# Designing a minibinder for RsmD, side chain by side chain

An arginine reaches out from a helix of RsmD, the 16S rRNA guanine methyltransferase, and meets a cluster of aspartates on our 64-residue starting binder. Around it lie more basic residues, an isoleucine and a tyrosine. Every structure and binding verdict here comes from computation, with no experimental measurement behind it.

Target sequence: MRIISGKYAKRNLFTLKSNRTRPTSDKVKESLFNSLGQFFDGGNVLDLYAGSGALGIEAVSRGYDRASLVDINRAACSIIKKNVALTKEEAKFSVYNMRSNVALKTFAENGEKFDLVFLDPPYAKEKIAKDMQQMNNLGLLNENAIIVAETDDHTELGNIEGFLLIKDHHLGKTIVRIYRKDK

Starting binder: MTREEKEDEIKDLLLDFKYRFEFYEEVAERVVKTGDPEDIQTMNDAMEDMADILKMMVAVLNAN

Folding the sequences together gives this model.
Amino acid sequence: MRIISGKYAKRNLFTLKSNRTRPTSDKVKESLFNSLGQFFDGGNVLDLYAGSGALGIEAVSRGYDRASLVDINRAACSIIKKNVALTKEEAKFSVYNMRSNVALKTFAENGEKFDLVFLDPPYAKEKIAKDMQQMNNLGLLNENAIIVAETDDHTELGNIEGFLLIKDHHLGKTIVRIYRKDK
Amino acid sequence: MTREEKEDEIKDLLLDFKYRFEFYEEVAERVVKTGDPEDIQTMNDAMEDMADILKMMVAVLNAN
């Protein structure tokens, strides 16, 4: 897996050895960012189930200011720290080894707000809508914030109050849904 | 915490535990096959993740 575009382009990222989730392919990342935009003029990123940190690191490579990278898995967080070090801009990243709901409450206590959020949880059906509602309830989202939710092709998410579905990408066995915060 | 809040938190913790246990199983299988010291460390990390979740469950069950 590598960073595709921006200031970190072509750097190879470490990945955790696991068959539980397929890593986001370079092709899926390219398709996703083509829909979001090629380059960005700042903003705050959250990768709430970061894995290797690839999506959050790609966003910063393309012009976001900072990324918060969260994973419950200690081994994943060690990989994330290695990948952040490859950027030579560690100060732009914060790595959190904690449960997603604990991280969201921590961000709220610190007054954090996000412009772009990636959600690729295990058990996506149970987690994505709940996370989106909690982020909205805790005031964690800036005006026009974008939520990118990744699921398998069997997961139905339904209407999520407070969010507008902008686009629905079917990319092999993966569905990537792009939402915008509604008001 | 209300009873409903406790039940919801326990359900979330059980999902997190299941996720960590599945990862532990995968790594433990590699350790048995290879004995790789890095995988042994990863297995130990997964066991610590599971222990932390169990402690959180006890705390939720004992909350007033």

That arginine is the target's R74, and it faces the binder's second helix. The binder's first helix runs from the target's K130 and R99, past I72 and Y123, to the loop spanning L16 to T21. Each step mutates the best design so far, the incumbent, and is compared with it.

## The acidic residues facing R99, R20 and R74

Step 1 tries E9Q+L13D, and predicted binding is reduced. The binder's E9 forms a salt bridge with the target's R99 and a hydrogen bond with N101, while its L13 rests against R99. Q9 keeps the hydrogen bond and D13 takes over the salt bridge. Relocating the charge may not repay the loss of leucine's nonpolar contact.

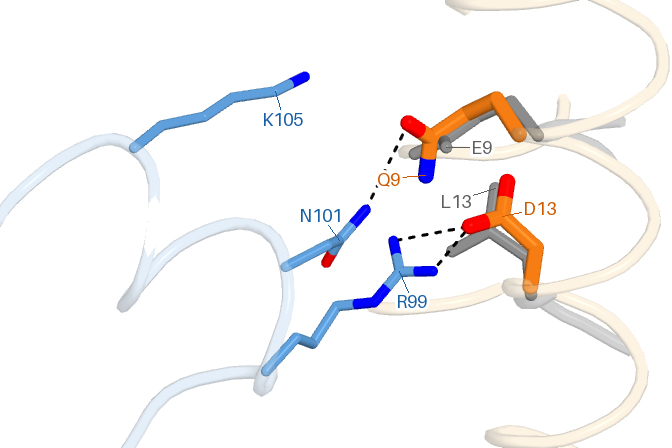
E9Q+L13D near R99, N101 and K105, with old side chains in gray, new ones in orange and target residues in blue. Dashes in these pictures mark polar contacts in a single prediction; the text goes by what most predictions agree on, which may be fewer bonds.

With E22R in step 2, predicted binding is reduced. The binder's E22 pairs with the target's R20 and hydrogen-bonds to Y123. Arginine gives up both interactions and sets one positive charge beside another, a likely reason for the decline.

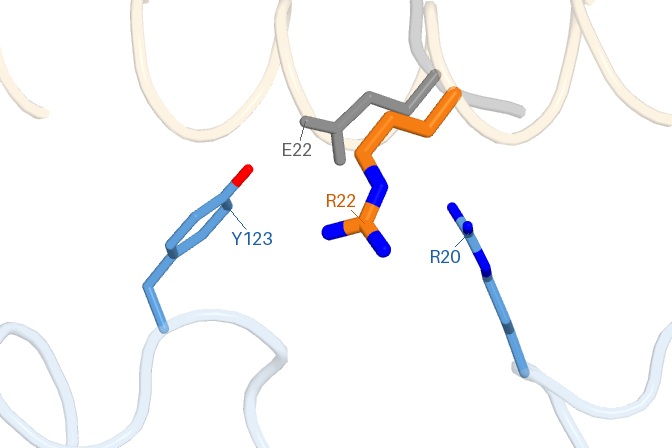
E22R beside the target's R20 and Y123.

Step 3, E22Q+D49S, leaves predicted binding sharply reduced. The mutations neutralize the binder's acids facing the target's R20 and R74, and the model can no longer place the binder reliably. Those charge pairs probably help anchor it, though their shares cannot be separated.

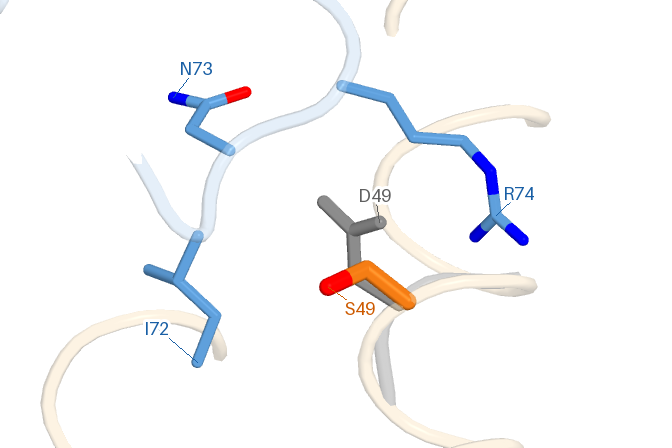
D49S, overlaid on the earlier design's pose, near the target's I72, N73 and R74.

## The surface around N73 and A75

Predicted binding is reduced by F23Y+D49E in step 4. The binder's F23 nestles among the target's L16, S18, N73 and A75, whereas tyrosine reaches only L16 and N73. E49 preserves the aspartate's interactions with R74, but that arginine gains a salt bridge to the binder's D45 and loses the one to D52. Either the added hydroxyl or the longer acid could be disturbing the fit.

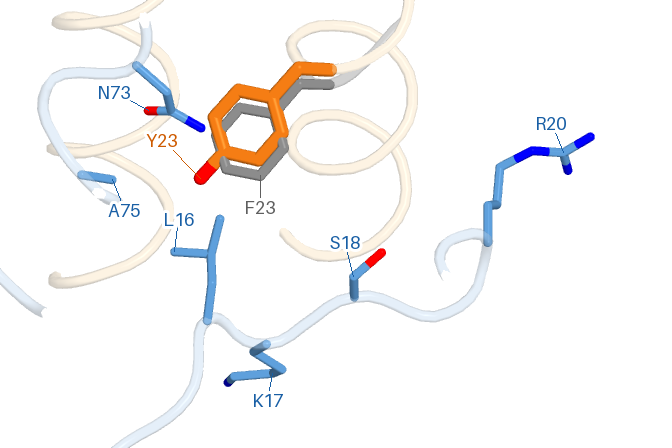
F23Y among the target's L16, K17, S18, R20, N73 and A75.

Step 5 pairs F23T+T42F, and predicted binding is reduced. Threonine at binder position 23 makes no lasting contact, while F42 leans on the target's A75, which T42 only grazed. The binder's D49 also loses its hydrogen bond to the R74 backbone. A ring at 42 seems an inadequate substitute for one at 23.

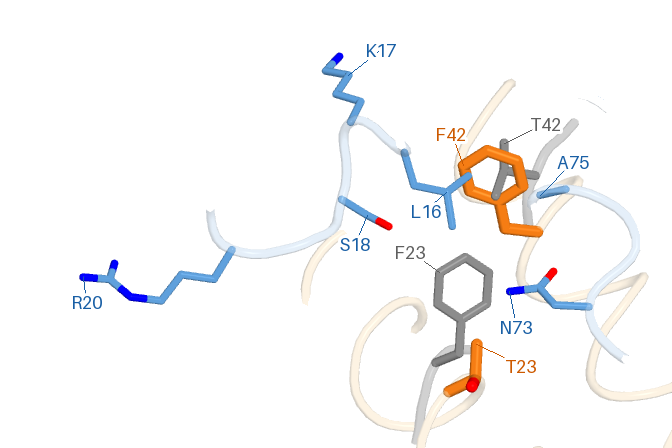
F23T+T42F near the target's L16, K17, S18, R20, N73 and A75.

In step 6, D45F+M47E, predicted binding is improved. The binder's D45 lay against the target's R74 without a steady salt bridge, and F45 covers both R74 and A75. An aromatic ring can lie along an arginine while nearby acids satisfy its charge. Position 47 stays clear of the target, so F45 is the likelier contributor, though it is not tested alone. Both mutations enter the incumbent.

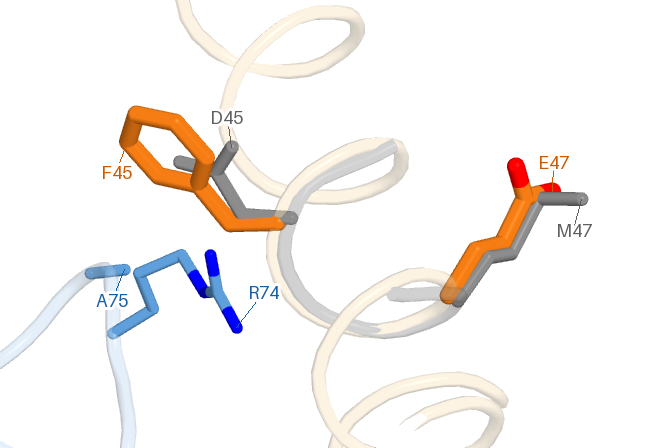
D45F+M47E, with the target's R74 and A75.

## From Y123 to the K17 loop

Step 7 makes K18R, and predicted binding is essentially unchanged. The binder's lysine already lies against the target's Y123. Arginine does likewise and adds a hydrogen bond, perhaps worth little where water can offer the same. The incumbent keeps K18.

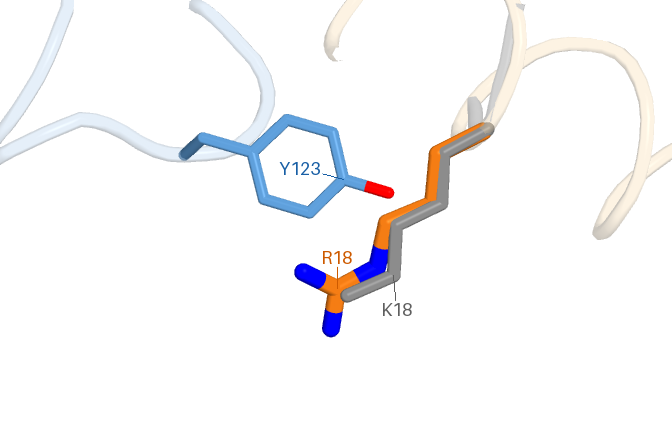
K18R beside the target's Y123.

F23H comes in step 8, and predicted binding is improved. In the incumbent, the binder's F23 touches the target's L16 and N73. Histidine trades that packing for a hydrogen bond to N73, while the binder's E26 settles against the target's R20 and its I53 against I72. A compact ring with polar nitrogens plausibly suits the asparagine, and H23 is carried forward.

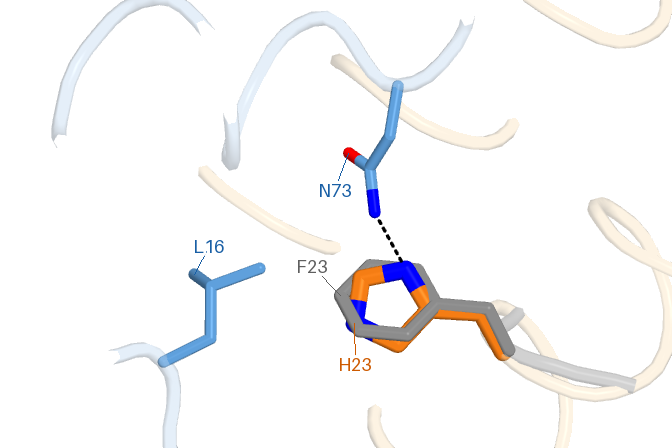
F23H with the target's L16 and N73.

After E26S+D39Q in step 9, predicted binding is greatly reduced. The binder's E26 hydrogen-bonds to the target's S18 and the backbone of N19, and its D39 forms a salt bridge with K17. The variant has no dependable docked arrangement, which suggests that at least one of these holds on the loop matters.

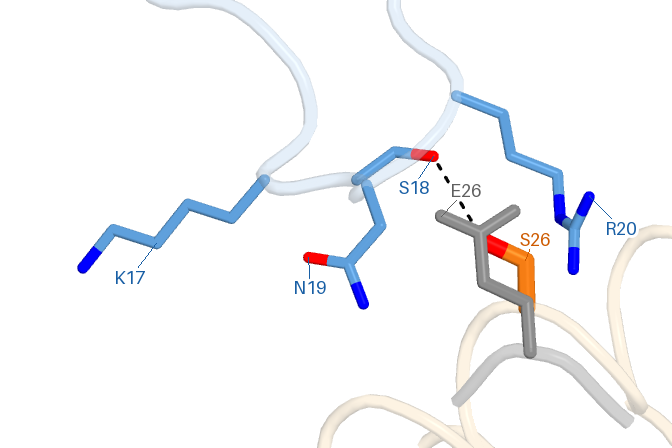
E26S by the target's K17, S18, N19 and R20.

Step 10 combines R20I+H23F, and predicted binding is improved. The binder's R20 hydrogen-bonded to the target's N73, and I20 simply packs against it. The restored F23 gives up histidine's hydrogen bond but contacts L16, S18, N73 and A75, while the binder's Y19 now reaches T21.

This new incumbent differs from the step 6 design only by R20I, so the gain over that design belongs to isoleucine. Removing a positive charge near a basic surface may help, as may leaving more room for the ring.

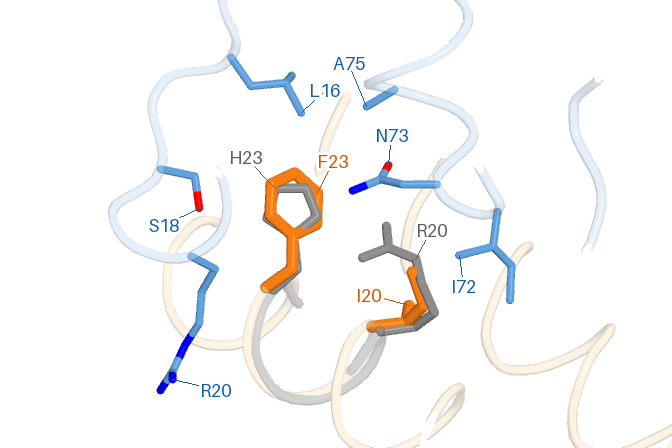
R20I+H23F among the target's L16, S18, R20, I72, N73 and A75.

## Around I72 and out to the rim

Predicted binding is about unchanged with V32A+M56A in step 11. Binder position 32 is away from the target, and shortening M56 removes its contact with R99. That contact looks dispensable, but the incumbent stays as it is.

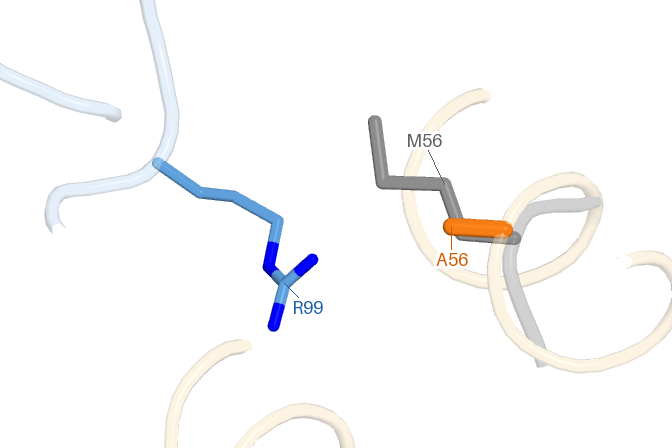
M56A near the target's R99.

Step 12 introduces D16I+F45Y, and predicted binding is heavily reduced. The binder's D16 sat against the target's I72, forming salt bridges with R99 and K127. The variant docks differently, with I16 against the target's S78, I79 and K82, and Y45 against K17 and S18, away from R74. Losing the acid that ties the two basic residues together is a plausible cause, although the tyrosine may contribute.

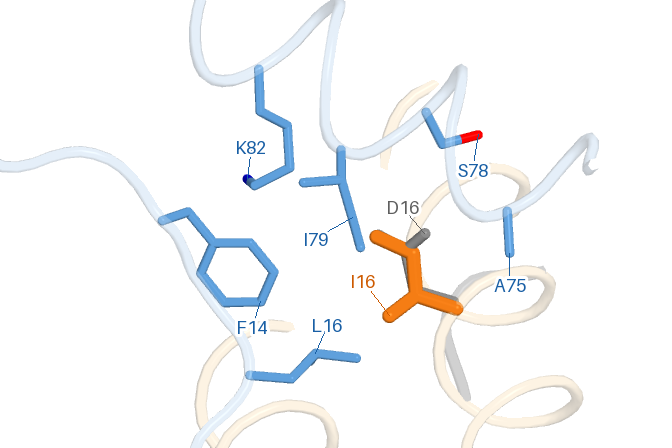
D16I, with the old binder overlaid on the new pose, near the target's F14, L16, A75, S78, I79 and K82.

For K18R+K33R in step 13, predicted binding is effectively unchanged. The binder's R18 again adds a hydrogen bond to the target's Y123, and position 33 has no stable contact with either side chain. Neither mutation is kept.

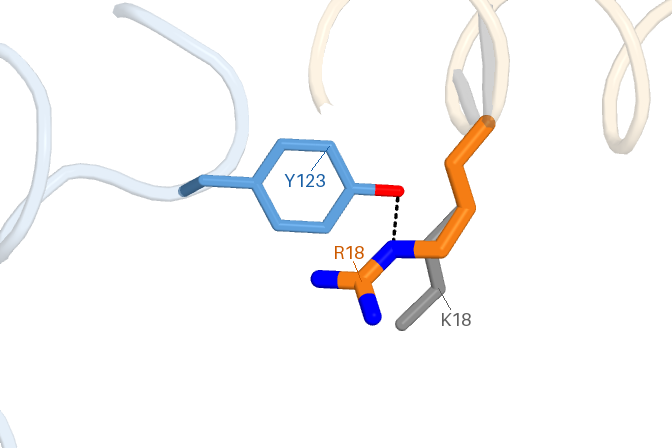
K18R next to the target's Y123.

Step 14 is Y19I+E26I, and predicted binding is reduced. The binder's Y19 spans the target's T21, I72 and P122, while I19 touches P122 and Y123. I26 packs against the target's R20 but cannot make glutamate's hydrogen bonds to S18 and N19. Shorter reach at one position and lost polarity at the other could both be costly.

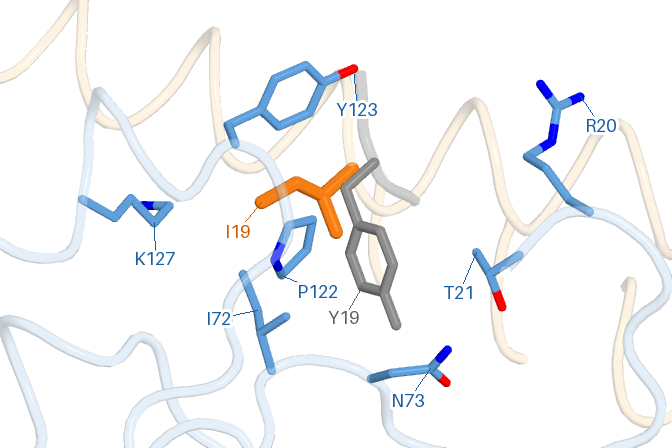
Y19I among the target's R20, T21, I72, N73, P122, Y123 and K127.

R3L+K55R, in step 15, leaves predicted binding more or less unchanged. Neither binder position engages the target before or after, which fits the result, and the incumbent stands.

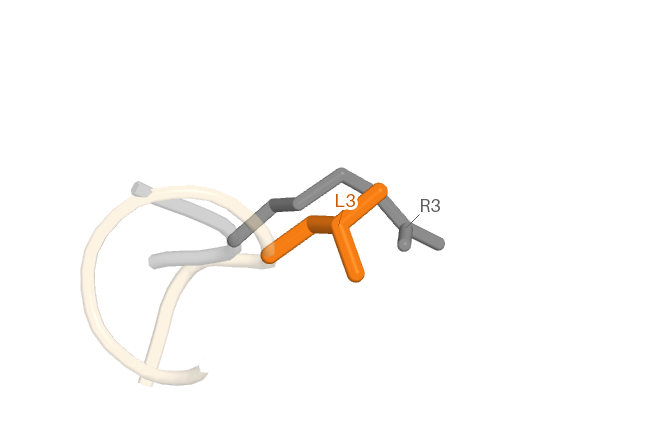
R3L, with no target residue close enough to draw.

Step 16 tests K18R+T42A, and predicted binding is practically unchanged. The binder's R18 rests on the target's Y123, this time without the hydrogen bond, and A42 only brushes A75, as threonine did. Neither mutation is adopted.

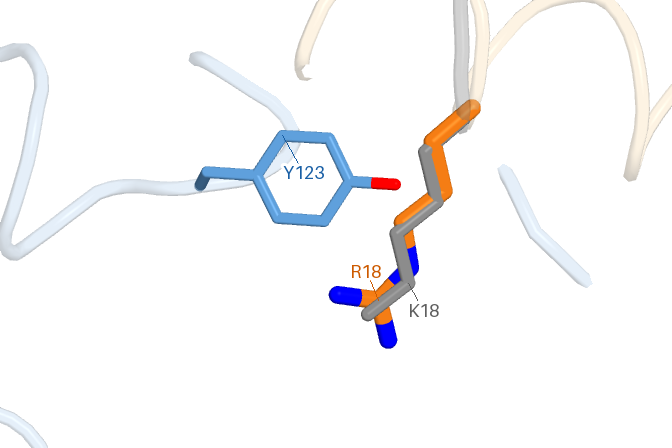
K18R against the target's Y123.

## The whole interface

The best design overall comes from step 10 and carries R20I+D45F+M47E. Its predicted binding is greatly improved over the start, and its interface is modelled with confidence.

Final binder: MTREEKEDEIKDLLLDFKYIFEFYEEVAERVVKTGDPEDIQTMNFAEEDMADILKMMVAVLNAN

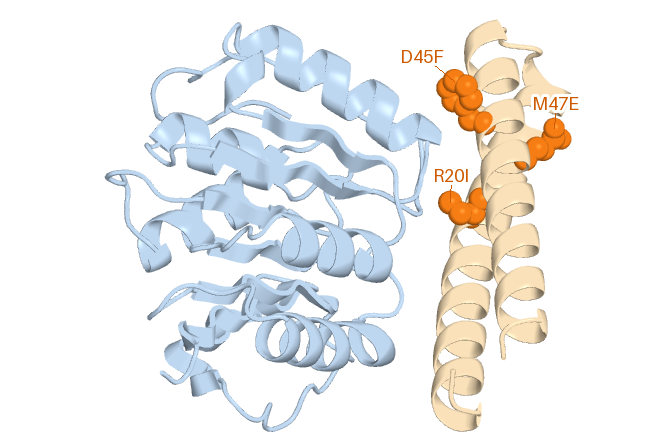
The final complex, with the target in pale blue, the binder in pale orange and side chains that differ from the start as orange spheres.

## What RsmD wants from a binder

The predictions favor acids placed against this basic surface: the binder's D16 between the target's R99 and K127, E22 at R20 and Y123, D49 at R74, and E26 and D39 along the K17 to N19 loop. Only E22 is tested alone, so the case for the others rests on paired mutations. The binder's E9, D12, D36, E48 and D52 supply further modelled salt bridges.

Between these charges, the predictions favor nonpolar and aromatic side chains on the binder: L13 against the target's R99, Y19 over I72 and P122, I20 against N73, and F45 across R74 and A75. Position 23 does best with a ring that lacks a hydroxyl. Histidine is preferred when the binder has arginine at 20, while the best design pairs phenylalanine with isoleucine, and histidine with isoleucine is untested.

They argue against a positive charge facing the target's R20, against neutralizing the anchoring acids, and against moving the ring from binder position 23 to 42. The mutations tried at binder positions 3, 18, 32, 33, 55 and 56 make little predicted difference, even where one adds a hydrogen bond.